Antibody variants against an ASCH domain-containing protein

Target, an ASCH domain-containing protein from the TACK group: MKVLKFKGKYKSWIISGRKRSTIRMETSLNPGDLVYLEAGEERIGEAIIREVRELSLGEIDDDLAREDGFQSVDDLIDELISIYGDEIFNRRLKLIRFDLIGRD

Starting antibody Fv, numbered sequentially along each chain: VH: QVQLVQSGAEVKKPGSSVKVSCKASGYTSLGLRIEWVRQAPGQGLEWMGIIRAYIGKADYNQRFKGRVTITADESTSTAYMELSSLRSEDTAVYYCARRLKEDGEYKVLWGQGTLVTVSS VL: DIVMTQTPLSLSVTPGQPASISCRSSQSLLDEFFPPELHWYLQKPGQSPQLLIYEVSNRASGVPDRFSGSGSGTDFTLKISRVEAEDVGVYYCMQSEQKPPTFGQGTKLEIK

Predicted structure:
């Protein structure tokens, strides 16, 4: 079973339903995959991947940012720059939507 | 440290246009985004719009629809606000601002303001 | 647009006494996961606005602890526990929960 890893600060966001997606530079995940979620080396539980699609920064709006656990587009963009650097401005990203289905 | 430095005061005739600049001096790691707020003499604050240069998108207060254009040049870290078809009611101080989170703290940087006077 | 209504519009306070400013939004700013995007600014005479409180109750860096914010839904309050001479200016609430962001009318605080 593949493991989808997150920063430790996202653990409570994922558990509460605040964060229901993640944005990555690349992924091998497909819709329907069962994955294990882990944040800051701590186990969260199992999730089903609901959607994987390409995402350009121009498609990000406040609704998408809030689904990703961020209060606004600007907060999400700031986090993506922090994680991935300026390269995000010149490429398409992957939006991965998931449902947490079981907790440890 | 980041500062927002605006262009100087302008006197304009009704019907003309004005373009105010806002330079973000000092590098920011967060990409360029700048908001514009104006304040008529003796009046409150009015949000005009925002440019997110890193995605090439601007959003406007519909009150100014068709008259305001907000742009940016990332290579110079400069945003621009252009207001067309000027009227006397557009006499105001125009501020640029940037909202950001840094080290878990929410901060708002403000430019010094640019007085635009519209008179015949 | 969300209308932000401040009361009072003018406030005259004896130094050392408390002050309270109300801000009411025309629509709820309630959010399931986040504090409301309700902020307070002070504009001192001749200056640009400055952030005092963000997201209802968080003091901005360098803001004295005599400033506090509270509220939820449609009703928000800024309190100054002991007014000082440096607190004079115009106070604005502002919401950024929904587009466009909007400010209250302002509350002018003067020393009596």
């Amino acid at each position: 079973m593949k493991v989808l890893k997150f920063k430790g600060k996202y653990k409570s966001w994922i558990i509460s339903g605040r964060k229901r997606s993640t944005i990555r530079m690349e992924t091998s995940l497909n819709p329907g995959d069962l994955v294990y979620l882990e944040a800051g080396e701590e186990r969260i539980g199992e999730a089903i991947i609901r959607e994987v699609r390409e995402l350009s920064l121009g498609e990000i709006d406040d609704d998408l940012a809030r689904e990703d656990g961020f209060q606004s587009v600007d907060d999400l963009i700031d986090e993506l720059i922090s994680i991935y650097g300026d390269e995000i401005f010149n490429r398409r990203l992957k939006l991965i939507r998931f449902d947490l289905i079981g907790r440890d | 440290q980041v500062q927002l430095v605006q262009s100087g005061a302008e006197v304009k005739k009704p019907g003309s246009s004005v373009k105010v600049s806002c330079k973000a001096s000092g590098y920011t790691s967060l990409g360029l985004r700048i908001e514009w707020v104006r304040q008529a003499p003796g009046q409150g604050l009015e949000w005009m719009g925002i440019i997110r240069a890193y995605i090439g998108k601007a959003d406007y207060n519909q009150r100014f629809k068709g008259r305001v254009t907000i742009t940016a040049d990332e290579s110079t870290s400069t945003a621009y606000m252009e207001l067309s078809s000027l009227r006397s009611e557009d006499t105001a101080v125009y501020y640029c601002a940037r909202r950001l989170k840094e080290d878990g703290e929410y901060k708002v940087l403000w430019g010094q303001g640019t007085l635009v006077t519209v008179s015949s | 647009d969300i209308v932000m209504t401040q009361t009072p519009l003018s406030l005259s306070v004896t130094p050392g006494q408390p002050a309270s400013i109300s801000c009411r939004s025309s629509q709820s700013l309630l959010d399931e996961f986040f504090p409301p995007e309700l902020h307070w600014y002070l504009q001192k005479p001749g200056q640009s606005p400055q952030l005092l409180i963000y997201e209802v109750s968080n003091r901005a860096s360098g803001v004295p602890d005599r400033f506090s914010g509270s509220g939820s839904g449609t009703d928000f309050t800024l309190k100054i526990s002991r007014v000082e001479a440096e607190d004079v200016g115009v106070y604005y609430c502002m919401q950024s929960e929904q587009k466009p962001p909007t400010f209250g009318q302002g509350t002018k605080l003067e020393i009596k």

All structures here are modelled, and effects on binding are predicted by scoring them rather than measured.

Q: The first trial pairs VH Y27F in CDR-H1 with VL P35L in CDR-L1. How does it compare with the start?

A: It scores about level, so the start remains the incumbent, the best design so far. VH position 27 makes no lasting target contact with either ring. VL Leu35 keeps the hydrogen bond that proline makes to target Gln71, plausibly because that bond uses the binder's backbone.

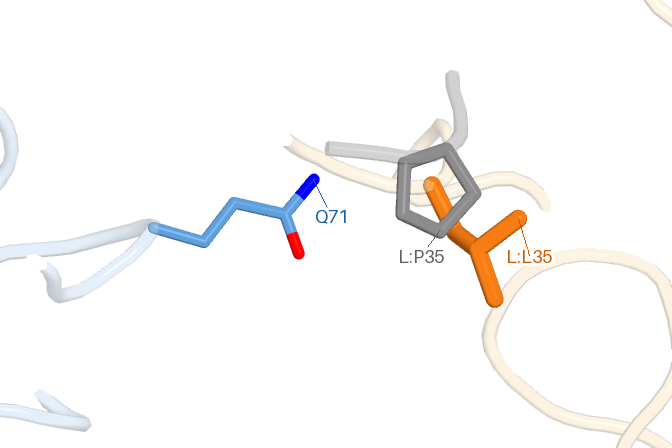
VL P35L beside target Gln71, with the old side chain gray, the new one orange and the target blue. Throughout, dashed lines are the polar contacts of just the one model drawn; the text follows the consensus of the predictions, so the two can differ.

Q: What follows from VH K101R and VH Y106R, both in CDR-H3?

A: The variant scores above the incumbent, and both swaps carry forward. VH Arg101 keeps the lysine's salt bridge to target Asp75, rests against that residue and adds a backbone hydrogen bond with target Asp78. VH Arg106 also pairs with target Asp75, whereas the tyrosine has no stable contact. Extra positive charge at this acidic helix seems to outweigh two costs: VL Glu55 now lies near the like-charged target Asp75, and VH Lys57 loses its hydrogen bond to target Gly58.

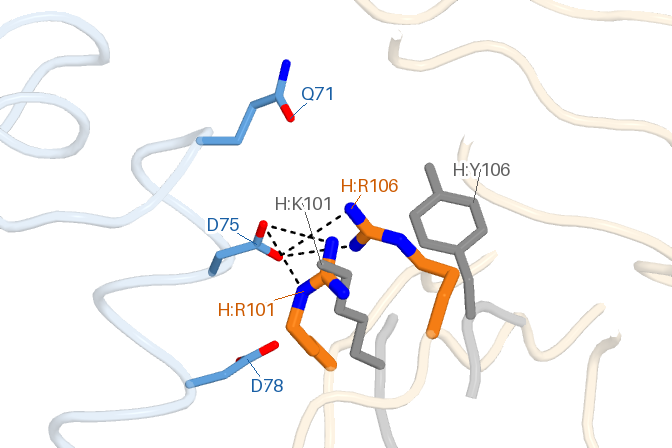
VH K101R and VH Y106R with target Gln71, Asp75 and Asp78.

Q: How does VH R33H in CDR-H1 fare alongside VL F34W in CDR-L1?

A: It scores far below the incumbent. VH Arg33 forms salt bridges with target Asp74 and Asp78, while VL Phe34 lies against target Arg18, Arg66, Gly69, Phe70 and Gln71. The variant cannot be placed reliably on the target, so its contacts are unknown. A short, mostly neutral histidine probably cannot replace those bridges, though tryptophan's bulk may also matter.

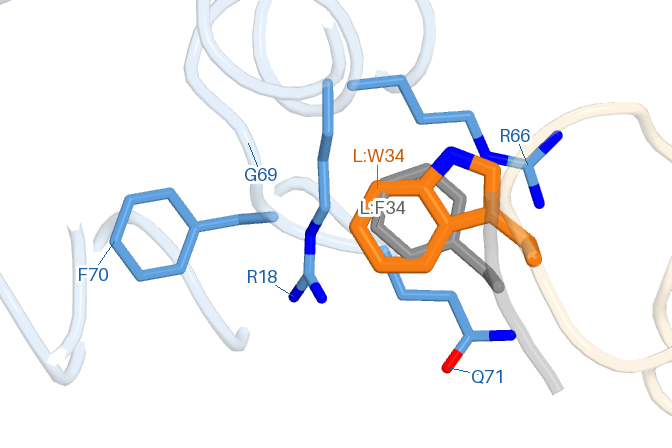
VL F34W with target Arg18, Arg66, Gly69, Phe70 and Gln71.

Q: What about VH R52N in CDR-H2 with VL E37T in CDR-L1?

A: This pair falls far below the incumbent. VH Arg52 bridges to target Asp74, but asparagine only grazes target Val73 and Ile77. VL Thr37 stays against target Gln71 and removes a negative charge near target Asp75. The binder also shifts, separating VH Leu30, Arg33 and Arg101 from some of their target contacts. The missing arginine may help hold the binder's orientation.

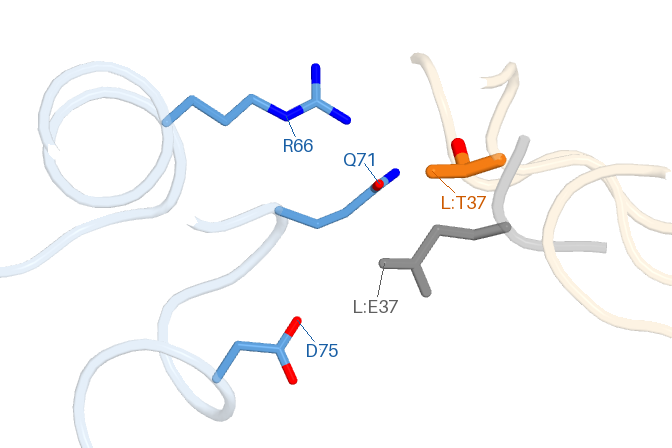
VL E37T with target Arg66, Gln71 and Asp75.

Q: Where do VH L30A and VH R33N, both in CDR-H1, leave the design?

A: Far below the incumbent. VH Leu30 touches target Ile81, Asp86 and Phe89, of which alanine reaches only Phe89. VH Asn33 offers a hydrogen bond to target Asp74 in place of salt bridges to Asp74 and Asp78. Both packing and charge pairing shrink, and either could explain the drop.

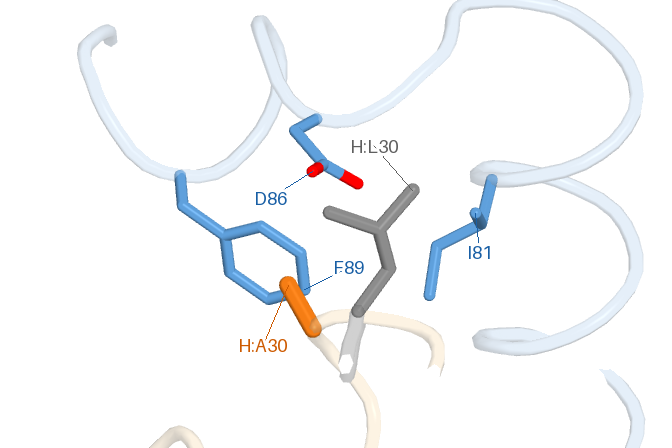
VH L30A with target Ile81, Asp86 and Phe89.

Q: What is the effect of VH R101K together with VL F33Y in CDR-L1?

A: The score is essentially unchanged, and the incumbent stays. VH Lys101 loses the salt bridge to target Asp75 but still touches it and keeps the backbone hydrogen bond with target Asp78. VL Tyr33 covers target Gly17 and Arg18 as phenylalanine does. Tolerance of lysine hints that VH Arg106 matters more in the earlier gain, although no trial isolates it.

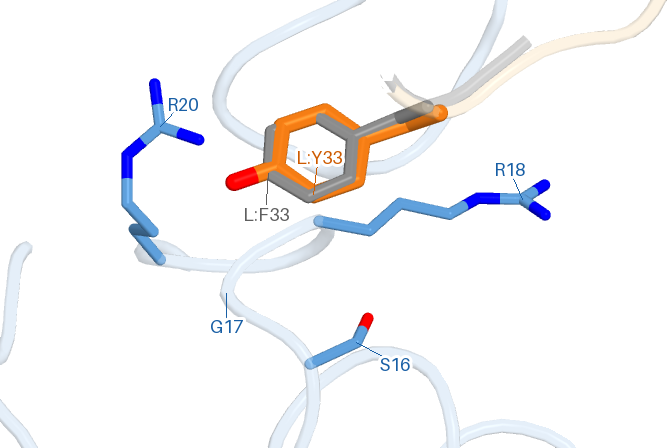
VL F33Y with target Ser16, Gly17, Arg18 and Arg20.

Q: How does the design respond to VH R52S and VH R101I?

A: It drops far below the incumbent. The replaced arginines pair with target Asp74 and Asp75 respectively, and neither serine nor isoleucine can supply that charge. This is a likely cause, but the modelled complex is too uncertain to show new contacts.

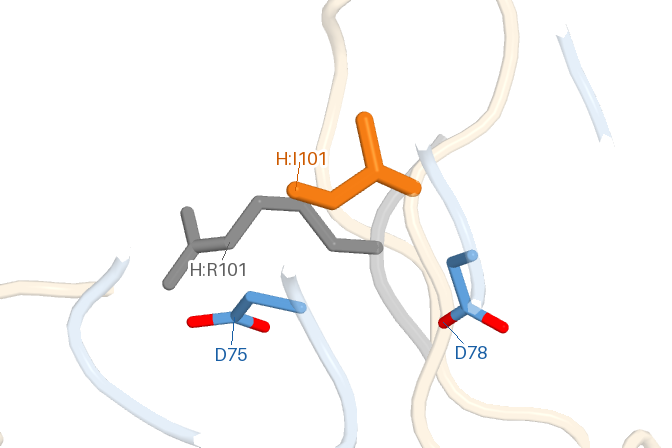
VH R101I with target Asp75 and Asp78.

Q: VL E32R in CDR-L1 and VL E97K in CDR-L3 each reverse a charge. What results?

A: The variant scores above the incumbent and replaces it. VL position 32 has no persistent target contact before or after. VL Glu97 has a salt bridge to target Arg66 and a hydrogen bond to target Gln71, and lysine gives up both. The contacts therefore do not explain the gain. One possibility is that a more positive binder suits the acidic patch at longer range.

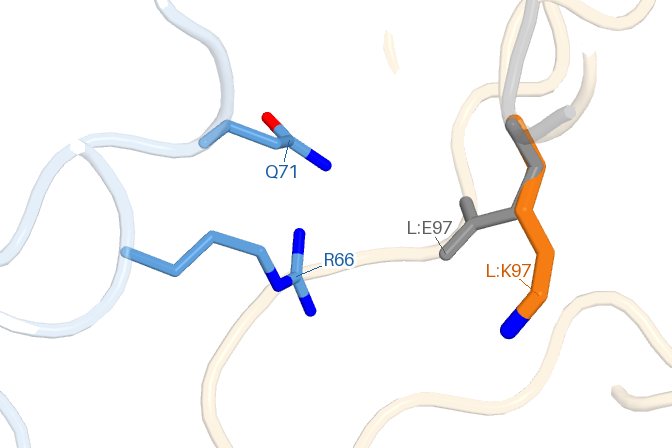
VL E97K with target Arg66 and Gln71.

Q: What happens with VH G31W in CDR-H1 and VH Y54F in CDR-H2?

A: Together they score below the incumbent. VH Gly31 only brushes target Ile81 and Phe89, whereas tryptophan presses against both and against target Ile77. VH position 54, stripped of its hydroxyl, keeps target Phe89 but trades Ile77 for Leu57. The added hydrophobic contact brings no net benefit, perhaps because glycine's flexibility or the tyrosine's placement matters more.

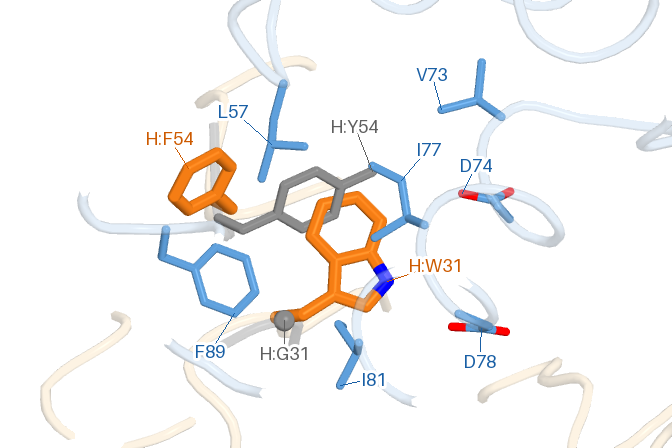
VH G31W and VH Y54F with target Leu57, Ile77, Ile81 and Phe89.

Q: How do VH I55M in CDR-H2 and VL F34N compare with the incumbent?

A: They score about even with it and are not kept. VH Ile55 contacts target Leu57 and Gly58, while methionine meets target Val73 and Ile77 instead. VL Asn34 exchanges the ring's broad coverage for a hydrogen bond to target Arg18 and continued contact with Gln71. VL Asp31 also loses its salt bridge to target Arg66. The ring appears less important than its footprint suggests, unless methionine compensates.

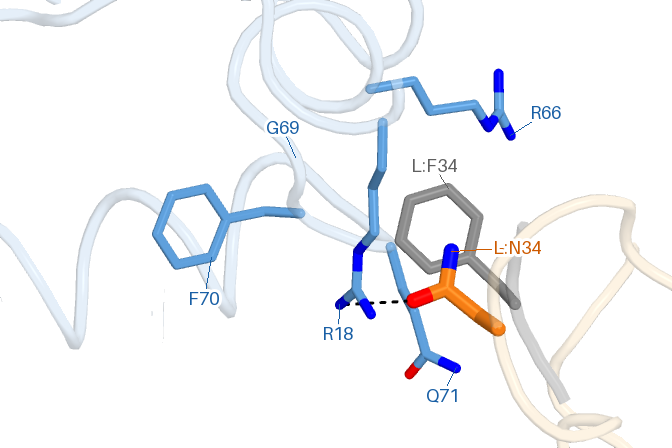
VL F34N with target Arg18, Arg66, Gly69, Phe70 and Gln71.

Q: What does VH Y54M do when combined with VH L100F in CDR-H3?

A: The result is below the incumbent. VH Met54 retains target Phe89 but loses Ile77, and nearby VH Leu30 and Ile55 shed contacts too. VH position 100 skims target Asp78 with either side chain. The tyrosine may support the surrounding packing in a way that flexible methionine does not.

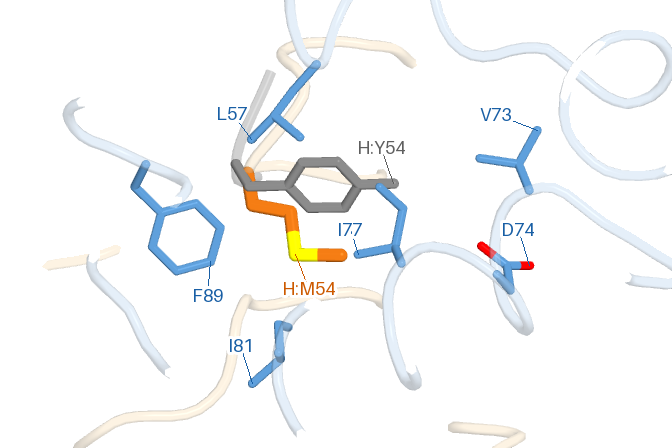
VH Y54M with target Leu57, Ile77, Ile81 and Phe89.

Q: How does VH R33K fare with VH I50T in CDR-H2?

A: It scores below the incumbent. VH Lys33 holds the salt bridge to target Asp74 but not the one to Asp78, and VH Thr50 loses isoleucine's faint contact with Asp74. Neighbouring packing also rearranges. Arginine's broad charged group seems better able to span both aspartates, though the second swap may contribute.

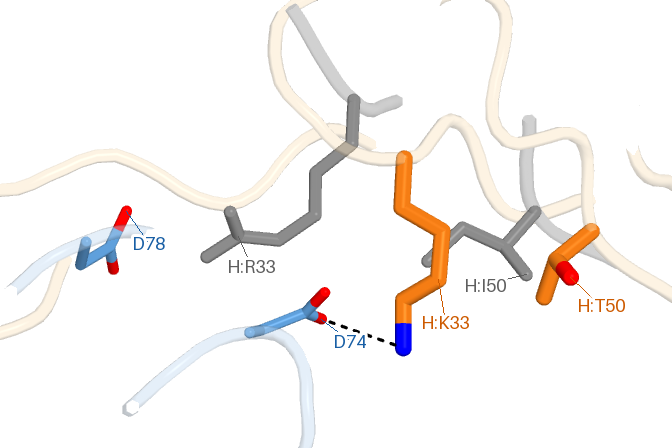
VH R33K and VH I50T with target Asp74 and Asp78.

Q: What comes of VH L100I with VL F34V?

A: The score hardly moves, so the incumbent stands. VH position 100 remains at the fringe of target Asp78. Of the ring's target partners, VL Val34 keeps only Gln71, which loses its hydrogen bond with VL Pro35 and gains others from VH Arg101 and VL Glu55. Again, a smaller residue seems acceptable at VL position 34.

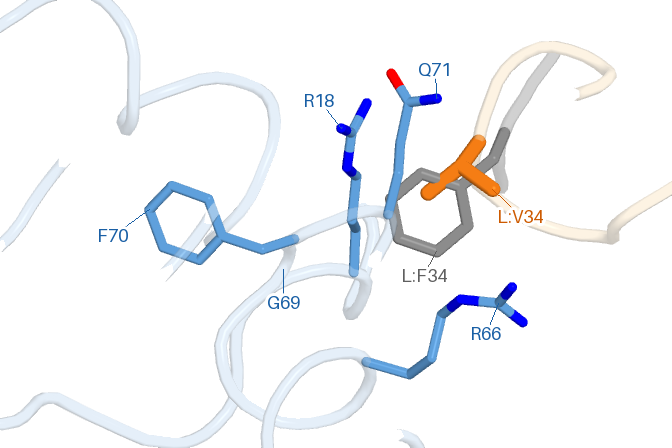
VL F34V with target Arg18, Arg66, Gly69, Phe70 and Gln71.

Q: Where does VH R52H land when paired with VL E55N in CDR-L2?

A: It lands below the incumbent. VH His52 reduces the salt bridge with target Asp74 to a hydrogen bond, while VL Asn55 turns a marginal contact with target Gln71 into a hydrogen bond. In CDR-H3, VH Arg99 engages target Asp74 and Asp75 as VH Arg101 releases Asp75 and Asp78. The result fits a preference for arginine at VH position 52 without isolating it.

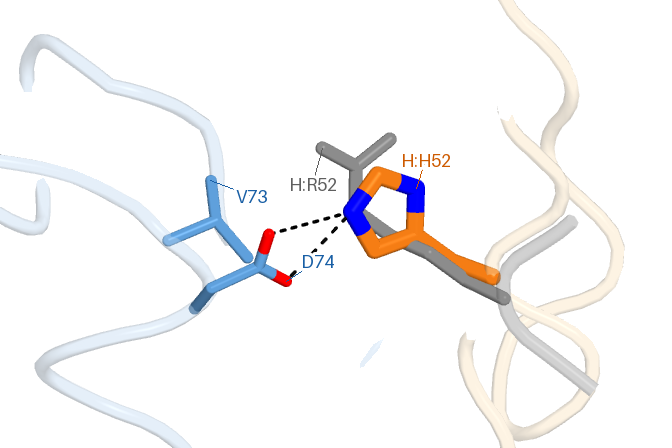
VH R52H with target Val73 and Asp74.

Q: What if VH R33K comes with VL F33D?

A: The design scores far below the incumbent. The original residues pair with target Asp74 and Asp78 and cover target Gly17 and Arg18, respectively, and no dependable model shows what replaces those contacts. Since the earlier VH R33K variant loses less, exchanging the VL ring for a small acid probably adds to the harm.

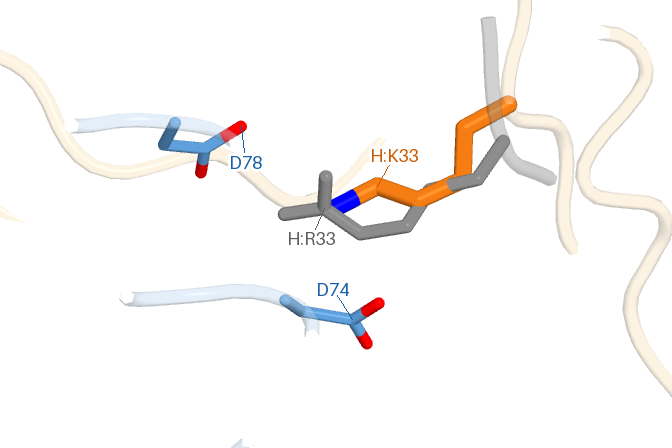
VH R33K with target Asp74 and Asp78.

Q: How do VH Y54K and VH R101L score together?

A: They come in below the incumbent. VH Lys54 keeps target Phe89 but loses Ile77, and VH Leu30 and Ile55 shed contacts as they do in the VH Y54M variant. VH Leu101 scarcely reaches target Asp75, forfeiting the salt bridge and the backbone hydrogen bond with target Asp78. Either set of losses could be responsible.

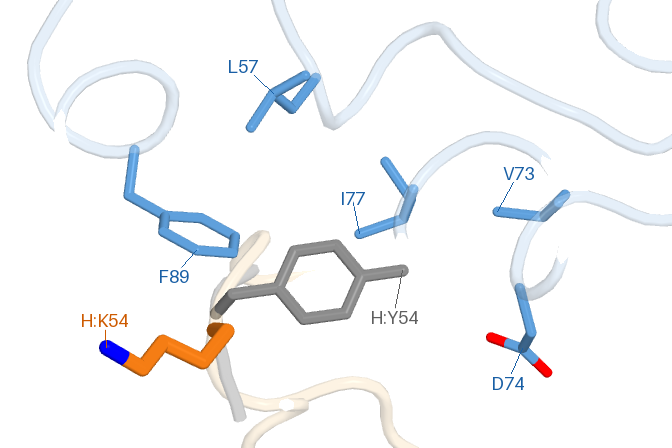
VH Y54K with target Leu57, Val73, Ile77 and Phe89.

Q: What is the outcome of VH L100K with VL E37S?

A: This trial scores above the incumbent, and both swaps are kept. VH Lys100, like leucine, only skims target Asp78, but it brings positive charge near the acidic helix. VL Ser37 hydrogen bonds to target Gln71, where glutamate simply rests against it. VH Arg99 gains a salt bridge to target Asp74 as VH Arg106 loses its own to Asp75. Better charge matching, the new hydrogen bond or both may account for the gain.

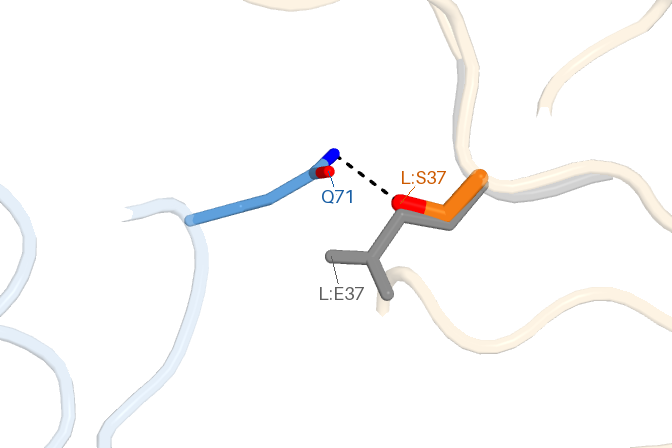
VL E37S with target Gln71.

The best design overall carries VH L100K, K101R and Y106R with VL E32R, E37S and E97K. It scores far above the start, and its interface is predicted with confidence.

Final design: VH: QVQLVQSGAEVKKPGSSVKVSCKASGYTSLGLRIEWVRQAPGQGLEWMGIIRAYIGKADYNQRFKGRVTITADESTSTAYMELSSLRSEDTAVYYCARRKREDGERKVLWGQGTLVTVSS VL: DIVMTQTPLSLSVTPGQPASISCRSSQSLLDRFFPPSLHWYLQKPGQSPQLLIYEVSNRASGVPDRFSGSGSGTDFTLKISRVEAEDVGVYYCMQSKQKPPTFGQGTKLEIK

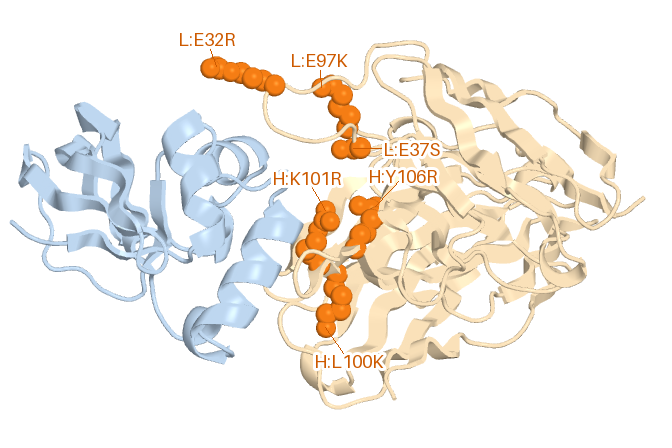
The final complex, with the target pale blue, the binder pale orange and side chains that differ from the start as orange spheres.

The predictions favor a binder that presents positive charge to target Asp74, Asp75 and Asp78. Arginine is preferred at VH positions 33 and 52, since every variant replacing either scores lower, though always with a second swap present. VH Arg99 and Arg101 add salt bridges, and lysine appears acceptable at VH position 101. Beside them, VH Leu30, Tyr54 and Ile55 cover the hydrophobic surface of target Leu57, Ile77, Ile81 and Phe89, with tyrosine favored over each alternative tried at VH position 54.

In VL, the predictions favor an aromatic ring at position 33 against target Gly17 and Arg18, and are consistent with a small hydrogen-bonding serine at position 37 facing target Gln71. VL position 34 tolerates smaller residues, and VL position 35 works through its backbone. The changes to avoid are those that accompany weaker predicted binding: removing positive charges that pair with the aspartates, trimming VH Leu30, replacing VH Tyr54, enlarging VH Gly31 or putting an acid at VL position 33.